User: The target is a DUF5666 domain-containing protein from Flavobacteriales, possibly just one domain of it, and the design is a 67-residue minibinder.

Target: MKYLFLLITLCCFGIGQSQESNIYSKFKTGKFSYEGNSGKVEIIRTEKKNIEIFNNGKSKLINEIKWINDSTYILTHKKSINASGCLDKGDWVKSTIIKVDGNSYTIKAISNKCGEGQTVIHKTE

Starting design: QAADVSPDEEFAPFGGQFKLEQVTMTAEQARRYLDFLRRAKAAGLATPENLATERRLEAELRRLEAQ

How does the design sit?

Model: All structures and outcomes here are computed predictions, not measurements. A long binder loop, including Asp8 to Gln22, lies across target strands and loops. Binder Phe14 rests against target Val93, Ala109 and their neighbors, while binder Phe18 meets target Tyr34. A short binder strand pairs with target Glu116, and the following helix passes target Cys86 and Cys114.

User: What does Phe14Tyr/Tyr33Met do? Phe14 touches target Val93, Ala109 to Ser111 and Cys114 to Glu116; Tyr33 hydrogen-bonds to target Asn37.

Model: The modelled interface deteriorates sharply, leaving no reliable placement. The added hydroxyl may not fit at position 14, and methionine cannot replace Tyr33's hydrogen bond. The starting design remains the baseline, the best so far, on which each step builds.

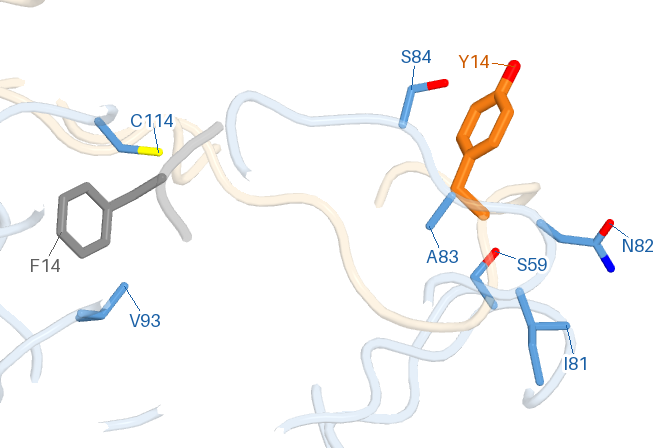
Phe14Tyr overlaid on the baseline pose near target Val93 and Cys114, with old side chain gray, new orange and target residues blue. In every panel, a dashed line is a polar contact in that particular model; only those that persist from model to model count as bonds in the text.

User: And Pro13Leu/Glu28Leu? Pro13 rests on target Asn37, while Glu28, in the helix, has no lasting contact.

Model: This ranks better, and both mutations enter the baseline. Leu28 packs against target Cys86 and Lys113, Leu13 only grazes Asn37, and binder Asp8 loses a backbone hydrogen bond to target Ser59. Leucine plausibly suits the cysteine and the lysine's hydrocarbon stem, though neither mutation is isolated.

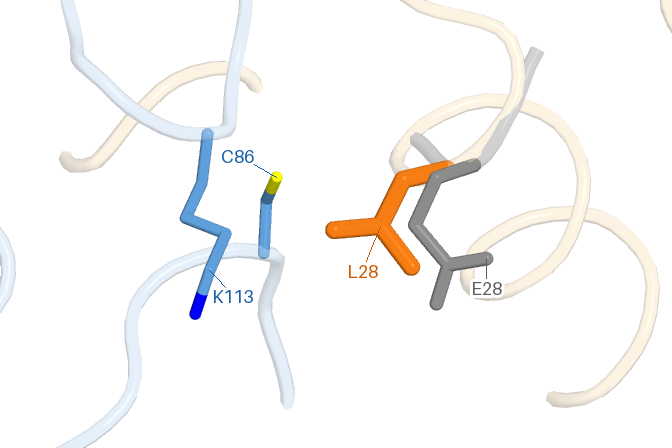
Glu28Leu with target Cys86 and Lys113.

User: What about Phe18Val/Arg32Tyr? Phe18 lies against target Tyr34, Gly117 and Thr119. Arg32 hydrogen-bonds to the backbone of target Gly85 and Cys86 and forms a salt bridge with Asp88.

Model: The pair is predicted to be very damaging, and the binder finds no convincing position. Valine probably cannot fill the ring's space, and tyrosine lacks the charge for Asp88.

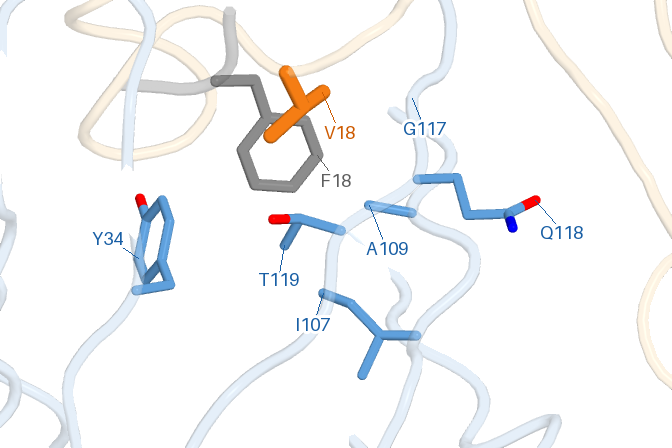
Phe18Val with target Tyr34, Gly117 and Thr119.

User: How does Asp8Ala/Glu10Leu fare? Asp8 has a salt bridge to target Lys58 and backbone bonds to Asn55 and Asn82. Glu10 touches target Phe54 and Asn55, pairing backbones with Asn82 and Ser84.

Model: Predicted binding is greatly reduced, with no dependable pose. Both acidic side chains disappear, and losing the partner for Lys58 is one plausible cause.

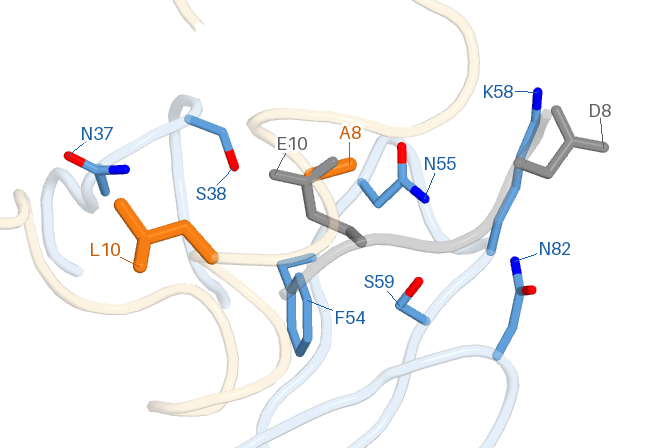
Asp8Ala/Glu10Leu overlaid on the baseline pose near target Phe54, Asn55 and Lys58.

User: Take Gln17Ala/Lys19Ala. Gln17 hydrogen-bonds with target Tyr34, Asn37 and Ser38 and touches Val41 and Phe54; Lys19 lies along target Glu35 and Gly36.

Model: It ranks far worse, and the binder's placement becomes uncertain. Alanine can still make backbone bonds, so the lost side-chain packing and polar contacts are the likelier explanation.

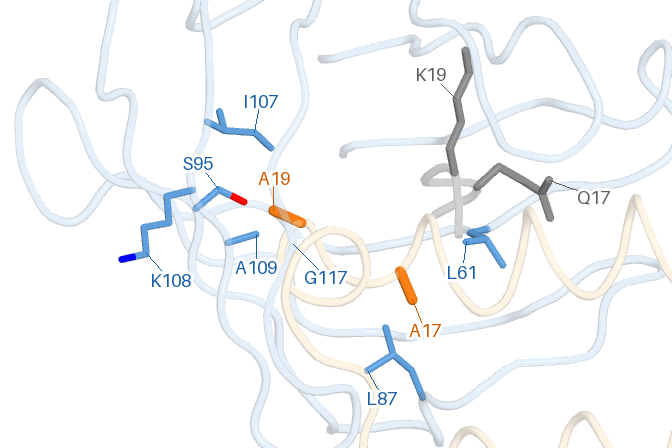
Gln17Ala/Lys19Ala overlaid on the baseline pose near target Leu61, Ile107 and Ala109.

User: What happens with Phe11Gly/Met25Gln? Phe11 covers target Ser84 and Gly85, and Met25 just brushes target Cys114.

Model: This is expected to hurt badly, and no trustworthy pose emerges. Glycine removes the ring and may loosen the loop, although Gln25 could contribute too.

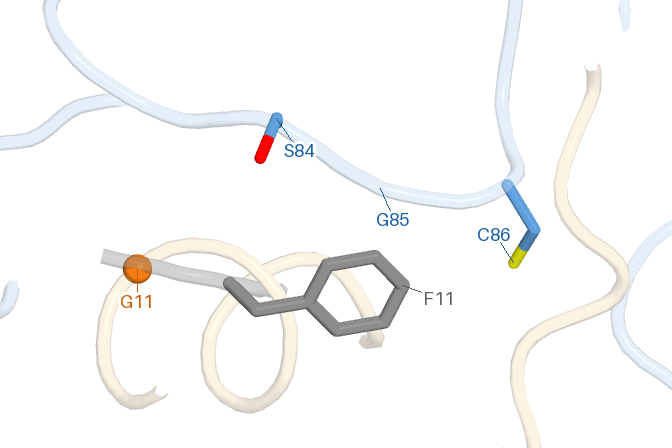
Phe11Gly with target Ser84, Gly85 and Cys86.

User: And Val23Phe/Gln29Gly? Val23 skims target Cys114, Glu116 and Gly117; Gln29 packs against target Cys86 and Cys114.

Model: Predicted binding is essentially unchanged, so the baseline stays. Phe23 settles against target Cys114 to Glu116, while Gly29 hardly reaches Cys86. Binder Glu9 and Thr26 gain hydrogen bonds to the backbone of target Ser84 and Cys114, respectively. Gains and losses may cancel.

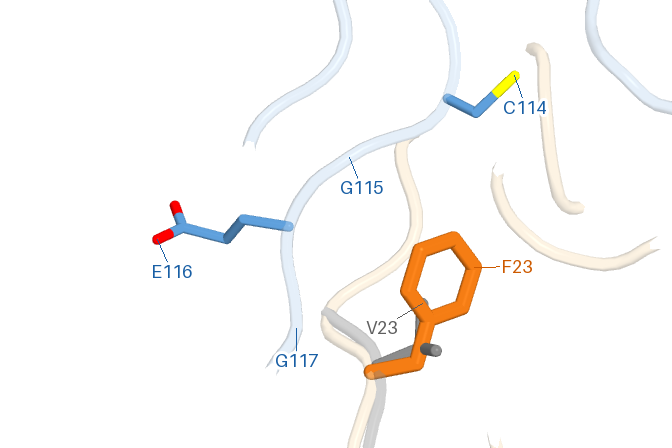
Val23Phe with target Cys114 to Gly117.

User: How about Gly16Ala/Phe18Tyr? Gly16 lightly touches target Tyr34, Glu52 and Leu61, and Phe18 sits on target Tyr34, Gly117 and Thr119.

Model: The modelled interface deteriorates severely, with no credible placement. Both additions are small, which suggests a tight fit, or a loop shape that needs glycine.

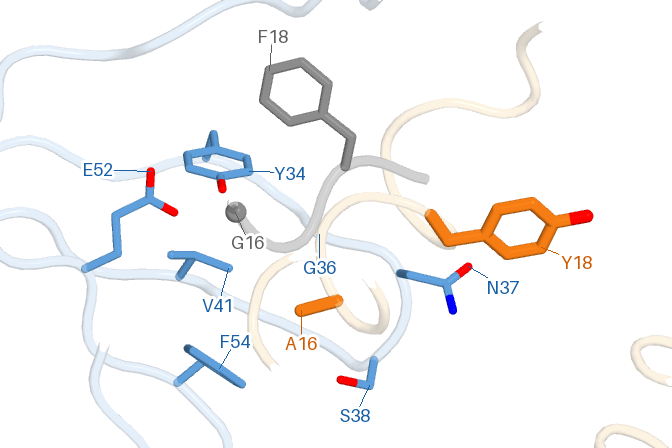
Gly16Ala/Phe18Tyr overlaid on the baseline pose near target Tyr34 and Glu52.

User: What of Glu9Met/Phe18Asn? Glu9 touches target Asn82 and Ala83 and hydrogen-bonds to Ser84; Phe18 has the same partners as before.

Model: It ranks far worse, without a reliable pose. Methionine gives up the polar end at position 9, and asparagine is probably too small and polar to replace Phe18.

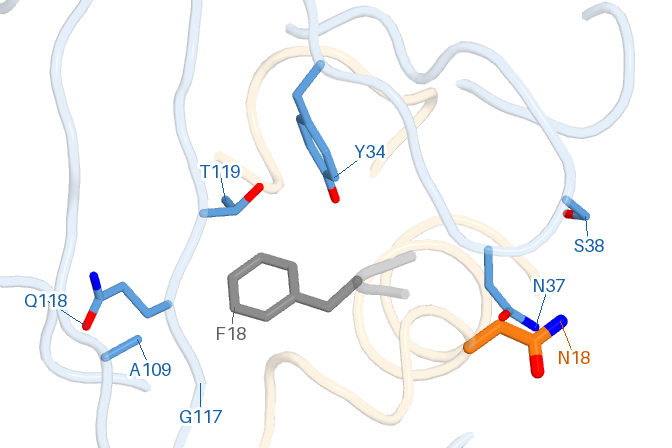
Phe18Asn overlaid on the baseline pose near target Tyr34, Gly117 and Thr119.

User: And Phe14Glu/Phe18Tyr? Phe14 spans target Val93, Ala109 to Ser111 and Cys114 to Gly117, with Phe18 against target Tyr34, Gly117 and Thr119.

Model: Predicted binding is heavily reduced, and the position is again unresolved. A charge likely suits Phe14's largely nonpolar site poorly. Every replacement of Phe18 so far accompanies a large loss, but always alongside another mutation.

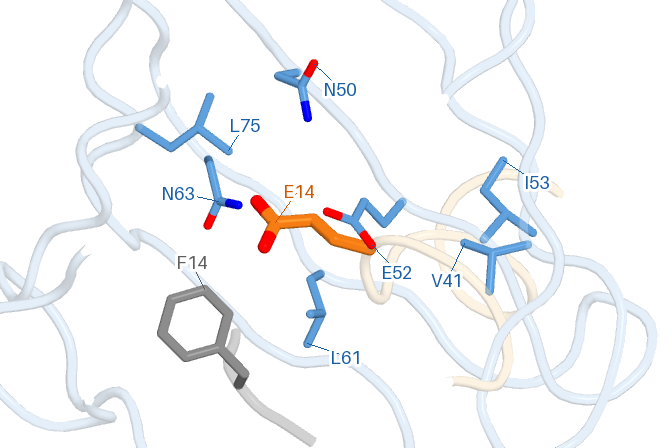
Phe14Glu overlaid on the baseline pose near target Val41, Glu52 and Leu61.

User: What does Leu20Met/Leu28Ala do? Leu20's backbone hydrogen-bonds to target Asn37, and Leu28 packs against target Cys86 and Lys113.

Model: It is expected to hurt. Met20 only grazes Asn37, and Ala28 keeps no regular contact. Binder Thr26 loses its hydrogen bond to target Lys113's backbone, though Asp8 regains its bond to target Ser59. This fits a useful role for leucine's bulk at 28, without proving it.

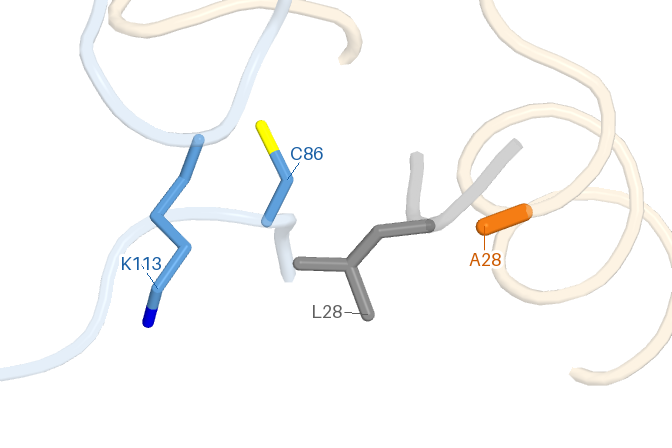
Leu28Ala with target Cys86 and Lys113.

User: Consider Gln29Val/Arg32Lys. Gln29 touches target Cys86 and Cys114, while Arg32 bonds to target Gly85, Cys86 and Asp88.

Model: The modelled interface deteriorates. Val29 keeps both cysteine contacts, but Lys32 merely brushes Gly85, losing the hydrogen bonds and salt bridge. Thr26's bond to target Lys113 also goes. Positive charge alone seems insufficient: arginine's broad guanidinium group can engage several acceptors at once.

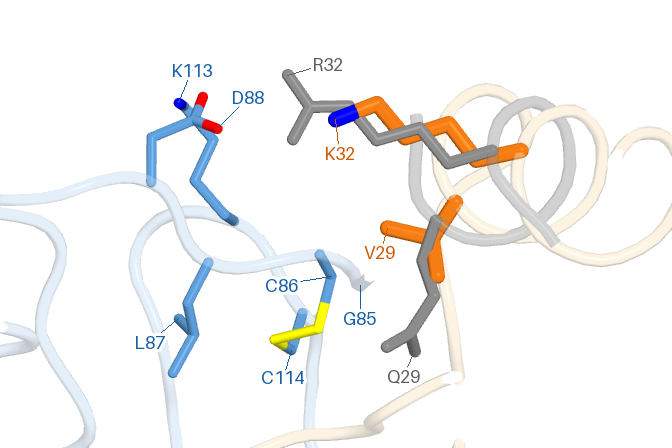
Gln29Val/Arg32Lys with target Gly85, Cys86, Asp88 and Cys114.

User: And Lys19Arg/Leu28Val? Lys19 rests on target Glu35 and Gly36, Leu28 on target Cys86 and Lys113.

Model: This ranks worse. Arg19 retains only Gly36 and Val28 only Lys113. Valine may be too short to reach Cys86, and it favors helices less than leucine does, but either mutation could be responsible.

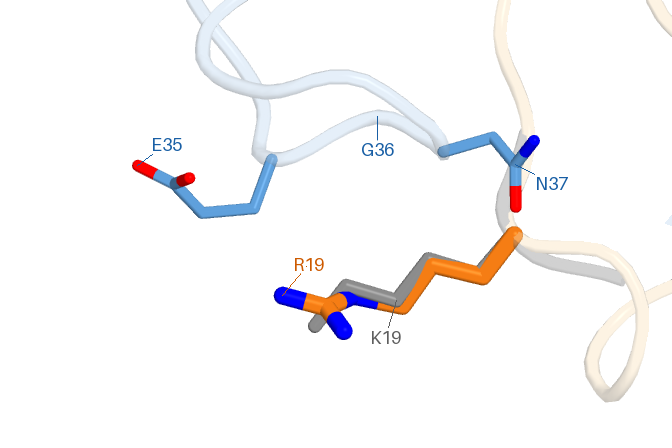
Lys19Arg with target Glu35, Gly36 and Asn37.

User: How does Asp8Arg/Glu9Asp fare? Asp8 engages target Lys58, Asn55 and Asn82; Glu9 contacts target Asn82, Ala83 and Ser84.

Model: It is predicted to be highly damaging. Arg8 scarcely touches Asn55 and the salt bridge is gone, while Asp9 keeps only Asn82. Lys58 probably repels arginine, and the shorter aspartate seems unable to reach Ser84.

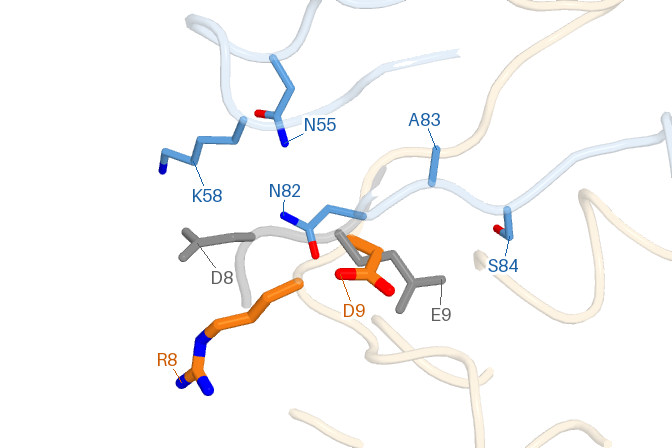
Asp8Arg/Glu9Asp with target Asn55, Lys58, Asn82 and Ser84.

User: What about Glu10Asn/Phe14Met? Glu10 touches target Phe54 and Asn55 and pairs backbones with Asn82 and Ser84; Phe14 occupies its site by target Val93 and Ala109.

Model: Predicted binding is reduced. Asn10 gains a hydrogen bond to target Ser38 but loses the pairing with Asn82. Met14 keeps most of the ring's contacts, missing target Val93 and Gly117. A flexible nonpolar chain may fill this site only partly.

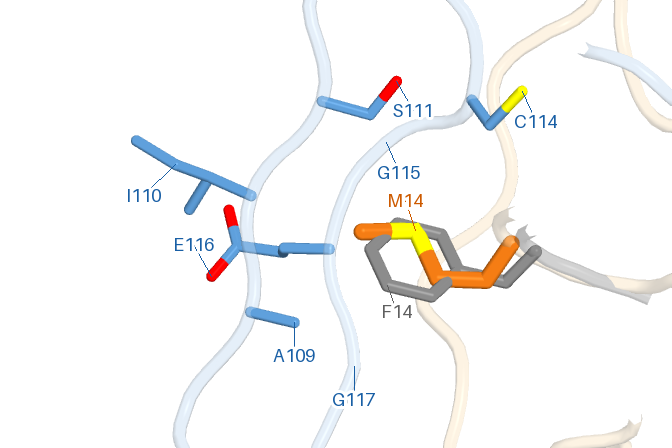
Phe14Met with target Ala109 to Ser111 and Cys114 to Gly117.

User: And Gln29Asn/Asp35Ala? Gln29 lies against target Cys86 and Cys114, and Asp35 has no persistent target contact.

Model: The modelled interface improves, and both mutations join the baseline. Asn29 keeps its packing and adds a hydrogen bond to Cys114's backbone, although binder Gln17 loses touch with target Val41. The shorter amide seems well placed. Ala35 stays clear of the target but may steady the helix, so the credit cannot be divided.

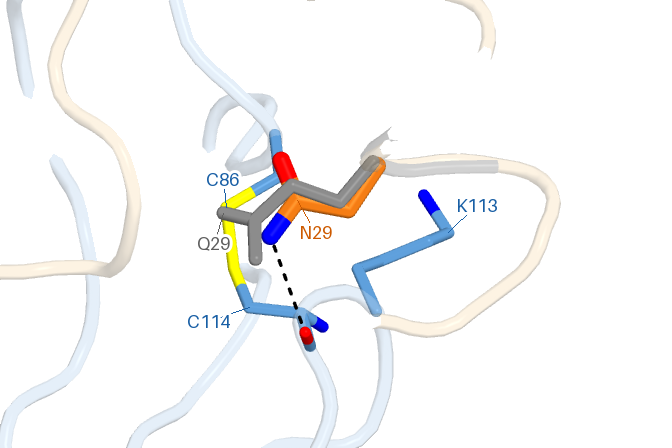
Gln29Asn with target Cys86, Lys113 and Cys114.

User: What does Gln17Asn/Met25Gly do? Gln17 hydrogen-bonds with target Tyr34, Asn37 and Ser38 and touches Phe54; Met25 grazes target Cys114.

Model: It ranks far worse. Asn17 preserves those contacts and adds packing on target Asn37 and Val41, while Gly25 skims target Cys114 and Gly115, so the local contacts do not explain the drop. Elsewhere, binder Phe14 and Gln22 gain contacts, but Leu13 and Leu20 lose target Asn37, and Asn29 loses its bond to Cys114. Glycine may loosen the binder's strand.

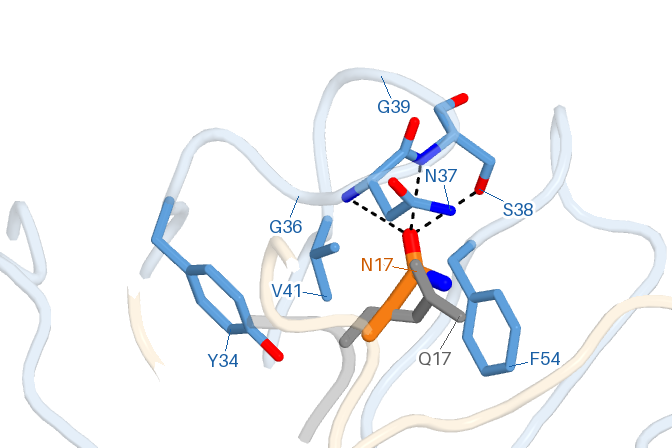
Gln17Asn with target Tyr34, Asn37, Ser38 and Phe54.

User: Which design is best overall?

Model: The one carrying Pro13Leu/Glu28Leu/Gln29Asn/Asp35Ala. It ranks far better than the start, and its interface is predicted with confidence.

Final design: QAADVSPDEEFALFGGQFKLEQVTMTALNARRYLAFLRRAKAAGLATPENLATERRLEAELRRLEAQ

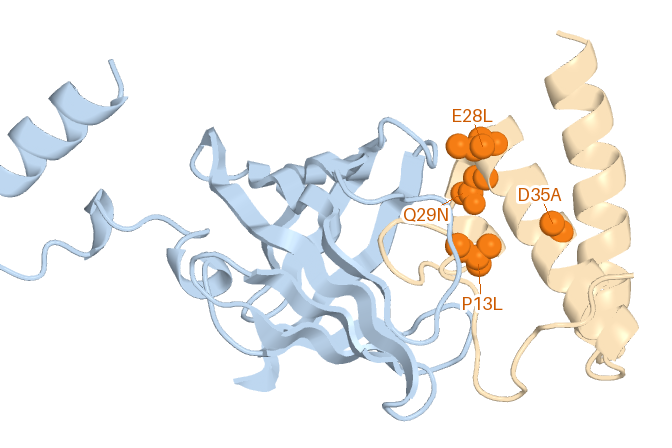
The final complex, target pale blue and binder pale orange, with side chains that differ from the start as orange spheres.

User: What does this target want from a binder?

Model: Mutations come in pairs throughout, so single-position preferences are inferences. The predictions favor phenylalanine at binder position 14 by target Val93 and Ala109, at 18 by target Tyr34, and at 11 over target Ser84 and Gly85. They favor an acid at 8 facing target Lys58, glutamates at 9 and 10, glycine at 16, glutamine at 17 beside target Ser38, and lysine at 19 along target Glu35. Backbone pairing with target Ser84, Glu116 and Gln118 accompanies these side-chain contacts.

On the helix, they favor leucine at 28 against target Lys113, asparagine at 29 bonding to target Cys114, and arginine at 32 reaching target Asp88.

They argue against replacing those aromatic rings, even with tyrosine at 14 or 18, and against positive charge at 8, smaller side chains at 28, lysine at 32, or glycine at 11 or 25.